# Fitting a nanobody to a bacterial plasmid stabilization protein

Arginine and lysine pose a double problem for a binder: their charged tips are costly to remove from water, while their long hydrocarbon stems can act as nonpolar surface. The site considered here, on a bacterial plasmid stabilization system protein, mixed these residues with tyrosines across helices, strands and loops.

All structures and outcomes described here were computed, and none was measured. Each variant carried one replacement in the parent, meaning the best design up to that point. Residues are numbered sequentially along each chain, without an antibody numbering scheme.

Target sequence: MIVEFRKSFEKDLSKIKDETILQRIQKVIEEVENAENIGELSNIKKLKTDGDYYRIRVGDYRIGLKISDNIFVFIRALPRKDIYRYFP

Starting nanobody: QVQLVESGGGLVQPGGSLRLSCAASGFTIRDSFMTWVRQAPGKGPEWIATIYPQGFTAYDDSTKGRFTISRDNAKNTLYLQMTSLKPEDTALYYCAKVKDPDDDNPIAEIEYRGPGTQVTVSS

Co-folded model of the target and the binder:
């Protein structure tokens, strides 16, 4: 699958100090890049909002993304308690 | 000091429409996750819809397309526009302020709720 990263995602990652979470997020990105379809991904869920917004669970973090035309756009990487204040 | 007061419920025939209101005081709904929940006699609470601080809306599948959540930030008031009402929609409807919504359980962290307004759909 093709992946793209918004500046907001990169900024969010720069604020994460926990190296274990960062390594797990990196593995999630690699899993998305290597997947042939969304069904191969675990811990992903479509949000019940309008639009094609999804989240991937990584411990207490959530990765917010949009999926369009086989392109996964990574938008946010925030703690569960914060992500829905800023994402979608 | 926080208060939520619902209104607009009543008796309506199947296929009818109602608009519920929830007047909030003691906090600002613009900055909050605001939710409509319903509960029928003998059943658990059922999440209907949530409006996010940024204005995004999310709906349970059972009412999506028939119910619309909205807000008026200037009046600090939440709304639920209900159309194509069915007898199965009969319940006590209440609004709630949610602290941190959980995408697995949207009503897990209700901080405050109102007493509710009864909606009865009957011929």
């Amino acid at each position: 699958m093709i992946v793209e990263f918004r500046k907001s995602f990169e900024k969010d990652l720069s604020k994460i100090k926990d190296e274990t979470i960062l390594q797990r997020i990196q593995k999630v990105i690699e899993e998305v890049e290597n997947a042939e379809n969304i069904g191969e991904l675990s811990n992903i869920k479509k949000l019940k909002t309008d639009g094609d917004y999804y989240r991937i669970r990584v411990g207490d973090y959530r990765i917010g993304l949009k999926i369009s035309d086989n392109i996964f756009v990574f938008i946010r990487a925030l703690p569960r308690k914060d992500i829905y204040r800023y994402f979608p | 000091q926080v208060q939520l007061v619902e209104s607009g419920g009543g008796l309506v025939q199947p296929g009818g429409s109602l608009r519920l209101s929830c007047a909030a005081s003691g906090f600002t709904i613009r900055d909050s996750f605001m939710t409509w929940v319903r509960q029928a006699p003998g059943k658990g609470p059922e999440w209907i819809a949530t409006i996010y601080p940024q204005g995004f809306t999310a709906y349970d599948d059972s009412t999506k397309g028939r119910f619309t959540i909205s807000r008026d930030n200037a009046k600090n008031t939440l709304y639920l526009q209900m159309t194509s009402l069915k007898p199965e929609d009969t319940a006590l409807y209440y609004c709630a302020k949610v602290k941190d919504p959980d995408d697995d359980n949207p009503i897990a962290e209700i901080e405050y709720r109102g007493p509710g307004t009864q909606v009865t759909v009957s011929s």

## The binding loops: CDR1, CDR2 and CDR3

The first variant changed the nanobody's aspartate 103 to phenylalanine, in CDR3. The starting design could not be placed reliably on the target, so none of its residues had assignable contacts. This variant was a poorer predicted binder. Its placement was also uncertain, leaving no contacts to explain the cost of trading a charge for a ring.

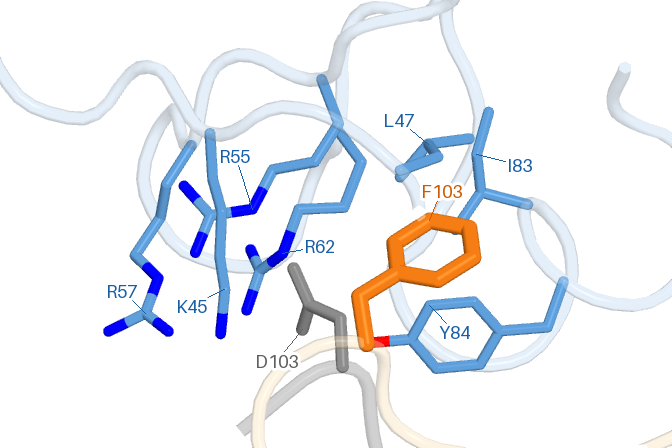
Aspartate 103 (gray) to phenylalanine (orange), with target residues in blue, including Lys45, Arg55, Arg57, Arg62 and Tyr84. Only one of the repeated predictions is pictured each time, with dashes for its possible hydrogen bonds; the text goes by what most predictions agree on, which may be fewer bonds.

In CDR1, changing phenylalanine 33 to glutamate put an acid in place of an aromatic ring. The replacement was expected to reduce affinity. No dependable binding geometry emerged, but the result suggested that negative charge did not help everywhere against this basic site.

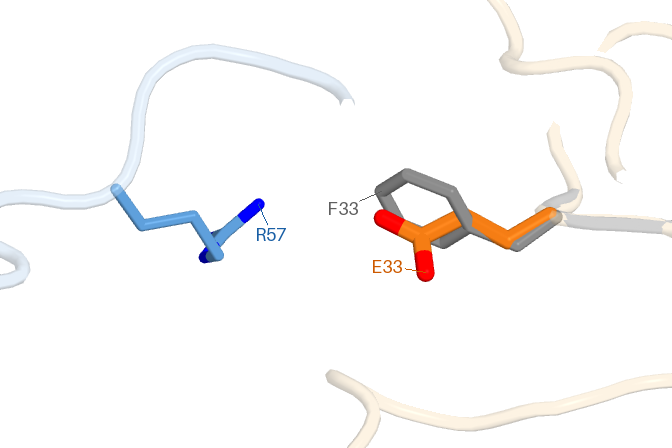
Phenylalanine 33 to glutamate near target Arg57, with the parent overlaid on the variant's pose.

Back in CDR3, aspartate 103 to tyrosine introduced a ring bearing a hydroxyl. The variant was expected to be a weaker binder, and its position remained unresolved. Together with the phenylalanine result, this hinted that aromatic bulk was unwelcome here.

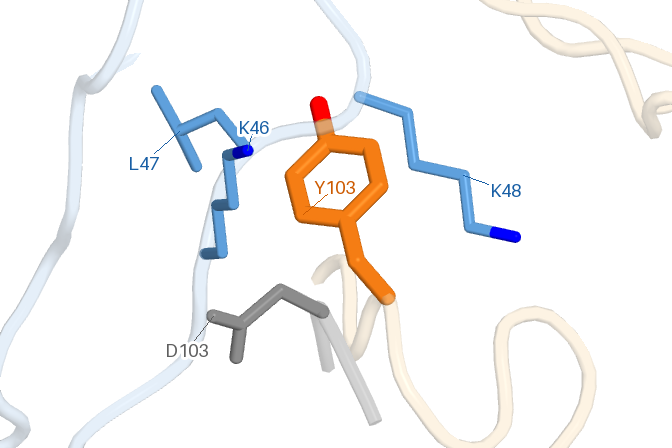
Aspartate 103 to tyrosine near target Lys46, Leu47 and Lys48, with the parent overlaid on the variant's pose.

Changing aspartate 103 to serine removed the charge while keeping the side chain small and polar. Predicted binding was about the same, and the parent was retained. Ser103 only grazed target Lys45. Since losing the acid was tolerated, the aromatic variants had probably suffered from their bulk or hydrophobicity.

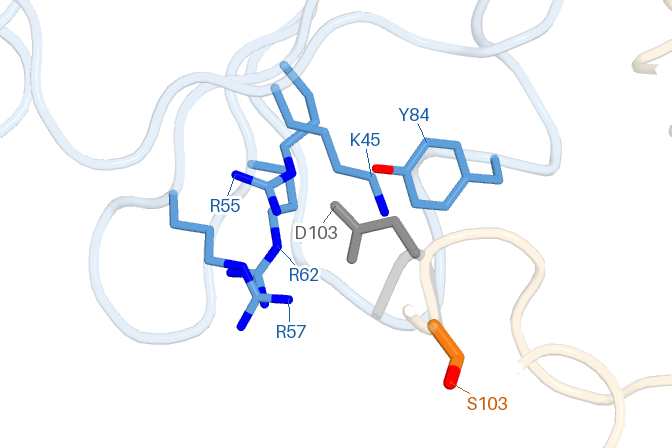
Aspartate 103 to serine, with target Lys45, Arg55, Arg57, Arg62 and Tyr84.

Aspartate 31 to asparagine, in CDR1, exchanged an acid for an amide of similar shape. Expected affinity hardly moved, so the replacement was set aside. Asn31 made a backbone hydrogen bond with target Arg85, which brought no evident advantage.

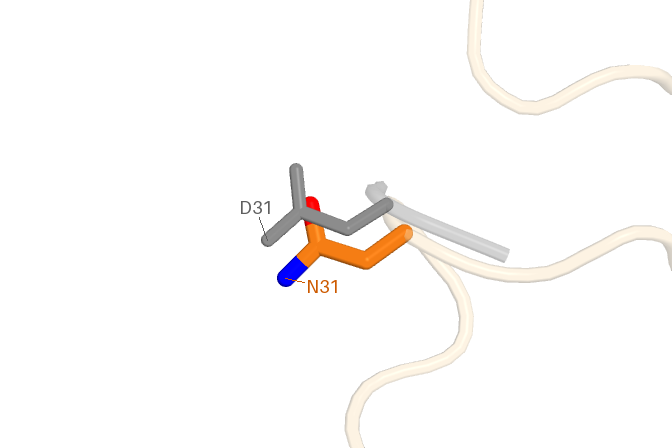
Aspartate 31 to asparagine, with no target residue close enough to draw.

In CDR2, threonine 57 to isoleucine kept a branched side chain but gave up its hydroxyl. The result was a poorer predicted binder. Without a trustworthy model of the complex, the cause remained unknown.

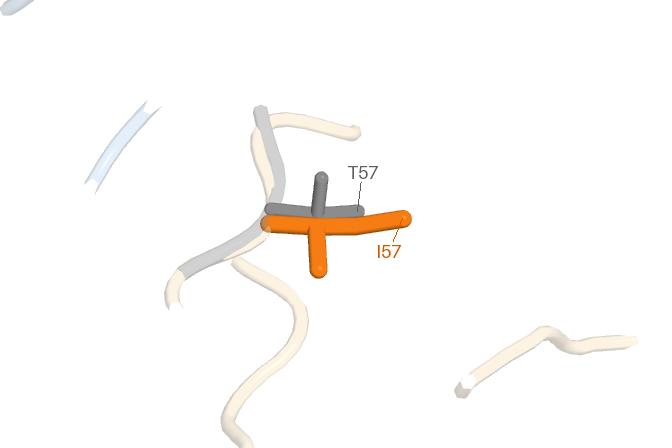
Threonine 57 to isoleucine, with no target residue within drawing distance.

Aspartate 104 to tryptophan placed a large ring system in the acidic stretch of CDR3. This was expected to reduce affinity, and the nanobody still had no settled orientation. Either the lost charge or the added bulk could have been responsible.

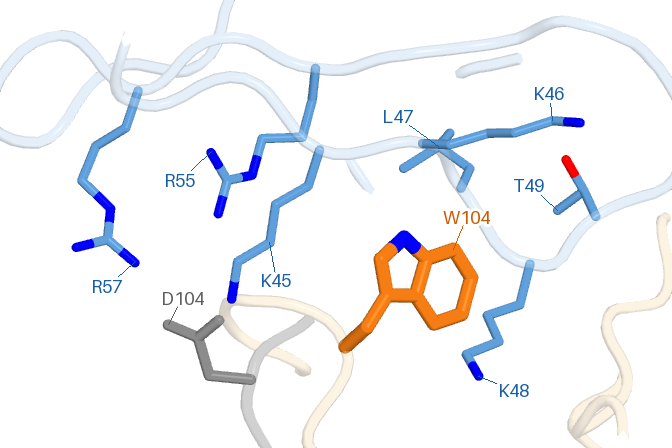
Aspartate 104 to tryptophan, with target residues including Lys45, Lys48, Arg55 and Arg57.

Within the same stretch, proline 101 to methionine replaced a rigid residue with a flexible, nonpolar one. This variant was a far better predicted binder and became the parent. The complex was now modelled with confidence, with Met101 resting against target Tyr84. Methionine suits aromatic surfaces, and removing proline may also have freed the backbone to aim the neighboring aspartates at the target. The variant could not separate these effects.

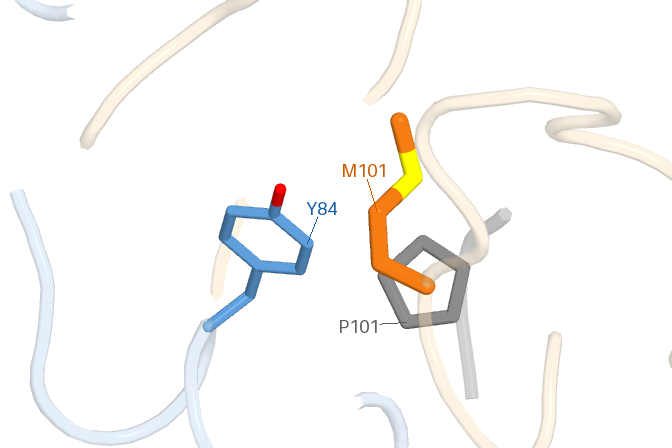
Proline 101 to methionine, beside target Tyr84.

## CDR2 and the target's loops

The next replacement was phenylalanine 56 to asparagine, at a CDR2 position whose ring had lain against target Pro88. It was expected to enhance affinity and was carried forward with Met101. Asn56 made only glancing contact with Pro88, so direct contacts did not explain the gain. A smaller, polar residue may simply have been easier to accommodate.

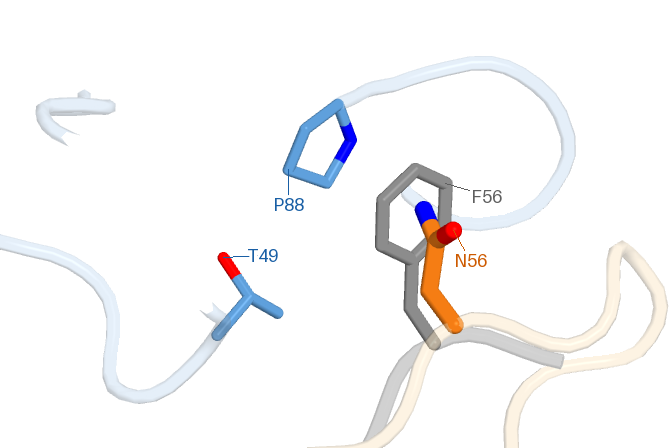
Phenylalanine 56 to asparagine, with target Thr49 and Pro88.

Alanine 58 to glycine deleted a CDR2 methyl group that had nestled against target Lys48 and Thr49. The variant was expected to be a weaker binder. Gly58 scarcely reached either residue, suggesting that this parent did not make up for the lost packing or the looser backbone.

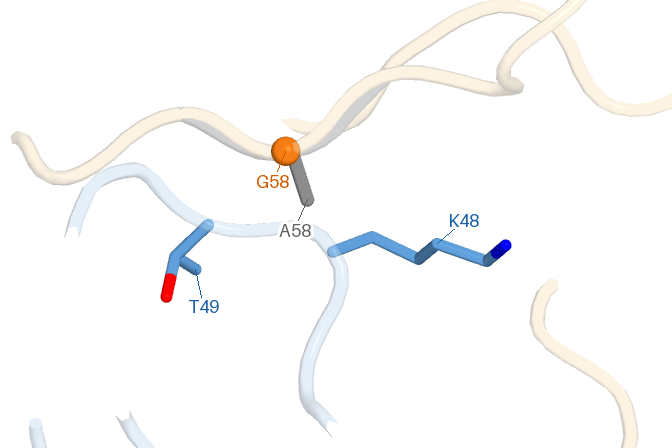
Alanine 58 to glycine, with target Lys48 and Thr49.

Next door, tyrosine 59 to leucine altered a residue that had only brushed target Lys48. Predicted affinity was essentially unchanged, and tyrosine stayed. The backbone of Leu59 formed a hydrogen bond with that of Lys48, while the nanobody's Ala58 lost its packing against target Thr49. Gain and loss may have cancelled.

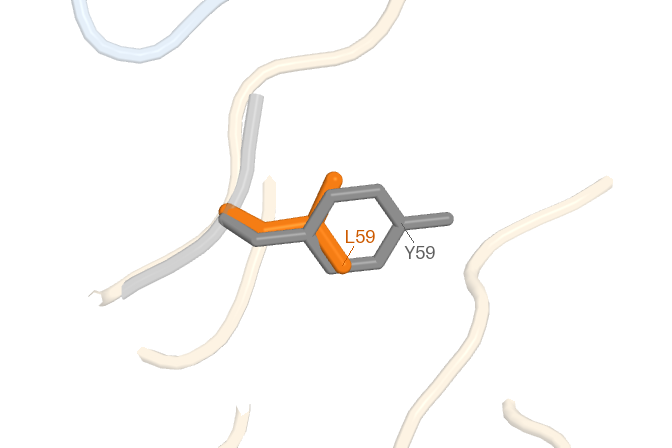
Tyrosine 59 to leucine, with no target residue near enough to show.

## Around target Tyr84, Arg85 and Lys48

Phenylalanine 33 to glycine removed a CDR1 ring that, in this parent, leaned on target Tyr84 and Arg85. A far poorer predicted binder resulted, and it could no longer be positioned reliably. Deleting the whole side chain probably left a gap against the target's helical surface.

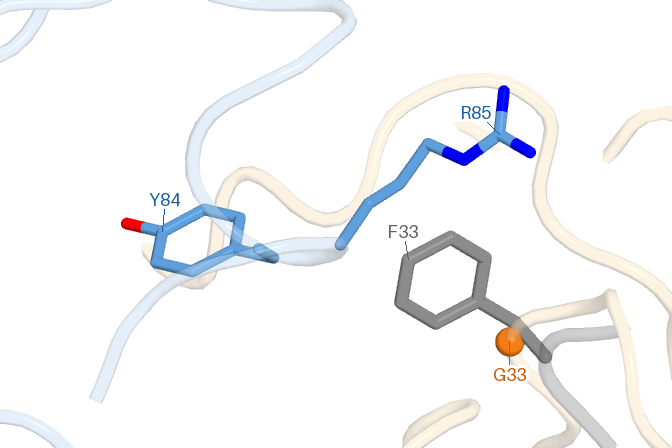
Phenylalanine 33 to glycine, with target Tyr84 and Arg85.

Phenylalanine 33 to leucine exchanged that same ring for a smaller, branched hydrocarbon. The variant was expected to be a stronger binder and became the parent, keeping Asn56 and Met101. Leu33 held the contact with Tyr84 but not with Arg85. Elsewhere, the nanobody's Tyr52, Pro53 and Asn56 settled against target Pro88, Arg85 and Thr49, respectively. Its Asp31 and Lys99 lost backbone hydrogen bonds to Arg85, and its Asp61 lost a salt bridge to target Lys48. Leucine plausibly supplied nonpolar contact that glycine and glutamate could not, while letting CDR2 sit closer than phenylalanine had.

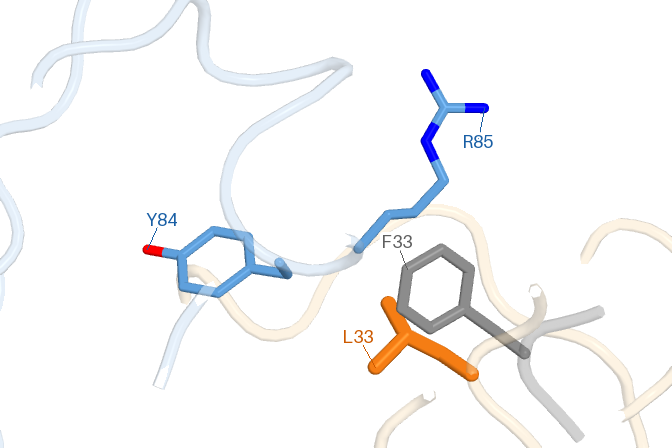
Phenylalanine 33 to leucine, with target Tyr84 and Arg85.

Lysine 99 to serine shortened a CDR3 residue that now had no persistent contact with the target. The variant was neither a better nor a poorer predicted binder, and it was not kept. Ser99 also lacked a steady partner, which may explain why removing a positive charge mattered so little.

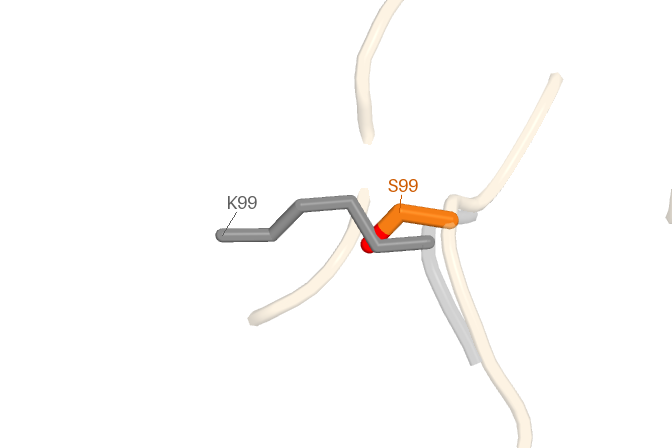
Lysine 99 to serine, with no target residue close enough to draw.

Alanine 58 to glycine was then tried in the Leu33 parent, where the methyl group still met target Lys48 and Thr49. This time expected affinity stayed about level, and alanine was retained. Gly58 again made little contact, but the nanobody's Tyr52 gained a hydrogen bond to the Lys48 backbone, its Met101 reached Lys48, and its Asp103 gained a backbone hydrogen bond to target Lys45. Meanwhile, its Tyr52, Asn56 and Asp104 lost packing against target Tyr84, Thr49 and Lys48, respectively. This rearrangement may have offset the missing methyl, illustrating how the effect of a replacement can depend on its parent.

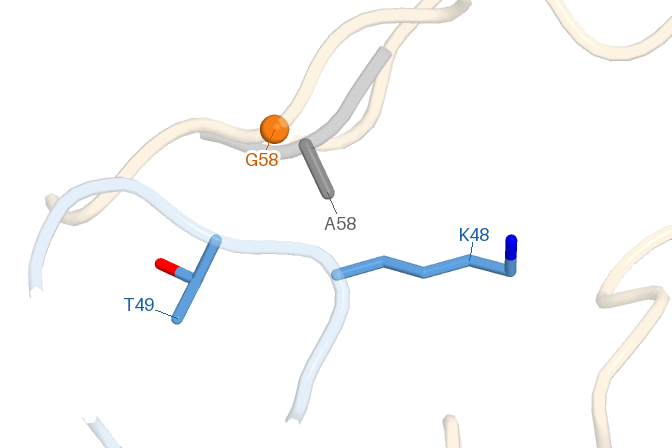
Alanine 58 to glycine, shown with target Lys48 and Thr49.

## CDR3 and the target's arginines

Aspartate 102 to glutamine put a longer, neutral amide into CDR3. Asp102 had formed salt bridges with target Arg55, Arg57, Arg62 and Arg80, backbone hydrogen bonds with Lys45 and Arg55, and a hydrogen bond with Tyr84. It had also fitted against Arg62, Arg80 and Tyr84. The replacement was expected to reduce affinity sharply. Gln102 merely skimmed Arg80, and the nanobody's Asp100 lost its packing against Tyr84. An amide can form hydrogen bonds, but it presumably could not stand in for a negative charge among clustered arginines.

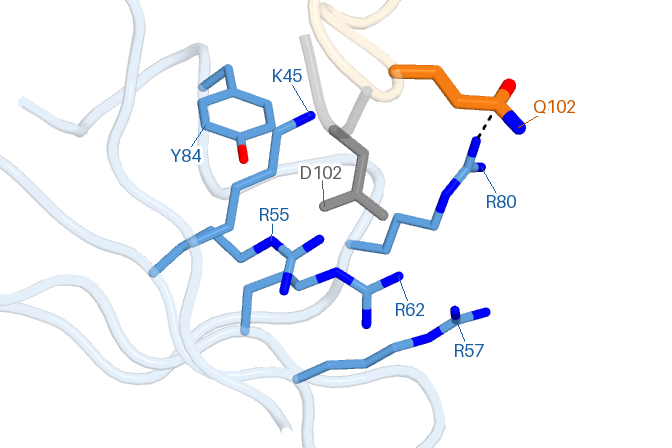
Aspartate 102 to glutamine, with target Lys45, Arg55, Arg57, Arg62, Arg80 and Tyr84.

Aspartate 100 to tyrosine replaced a CDR3 acid that had sat against target Arg80 and Tyr84 and formed a salt bridge with the arginine. The variant was expected to be a much weaker binder, and its placement became uncertain. Tyrosine can stack on arginine, but here it apparently could not substitute for a compact, charged partner.

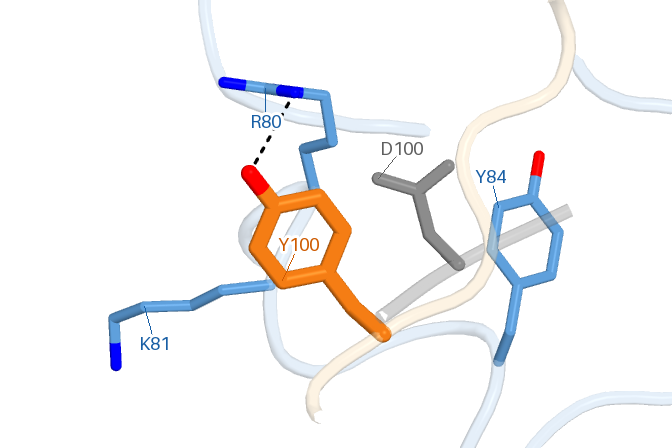
Aspartate 100 to tyrosine, with target Arg80, Lys81 and Tyr84.

Aspartate 100 to methionine offered the same target residues, Arg80 and Tyr84, a flexible nonpolar chain. This too gave a far poorer predicted binder with no reliable geometry. Since both a ring and a pliable chain fared badly, the lost salt bridge was a likely cause, although both were also larger than aspartate.

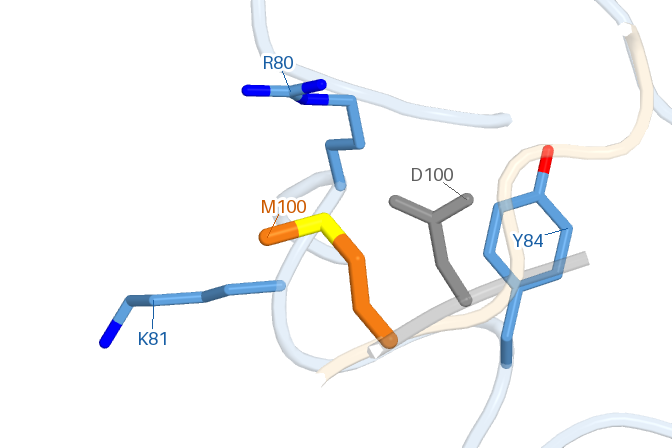
Aspartate 100 to methionine, with target Arg80, Lys81 and Tyr84.

## The interface as a whole

The best design combined proline 101 to methionine, phenylalanine 56 to asparagine and phenylalanine 33 to leucine. It was a far better predicted binder than the starting nanobody, with a confidently modelled interface.

Final nanobody: QVQLVESGGGLVQPGGSLRLSCAASGFTIRDSLMTWVRQAPGKGPEWIATIYPQGNTAYDDSTKGRFTISRDNAKNTLYLQMTSLKPEDTALYYCAKVKDMDDDNPIAEIEYRGPGTQVTVSS

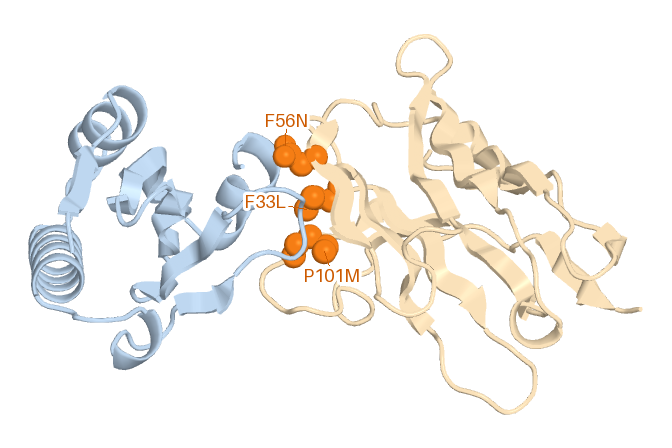
The final complex, with the target in pale blue, the nanobody in pale orange and side chains that differ from the start as orange spheres.

The predictions favored an acidic CDR3 facing the target's arginines, above all short carboxylates at nanobody positions 100 and 102. The loop's Asp103, Asp104 and Glu109 added salt bridges to target Arg57, Lys45 and Arg80, respectively, although serine had been tolerated at 103 in the starting design.

Beside those charges, the models favored nonpolar side chains against target Tyr84: methionine at nanobody position 101 and leucine at 33. In CDR2 they preferred asparagine to phenylalanine at 56, and alanine at 58 matched or outperformed glycine. The nanobody's Trp47, Tyr52, Pro53 and Gln54 together contacted target Lys48, Thr49, Tyr84, Arg85, Tyr86 and Pro88, but were never varied.

The choices to avoid, according to these predictions, were larger neutral residues at 100 or 102, proline at 101, and glycine or glutamate at 33. Aromatic rings at 103 or 104 were also disfavored, though they were tested only in the starting design.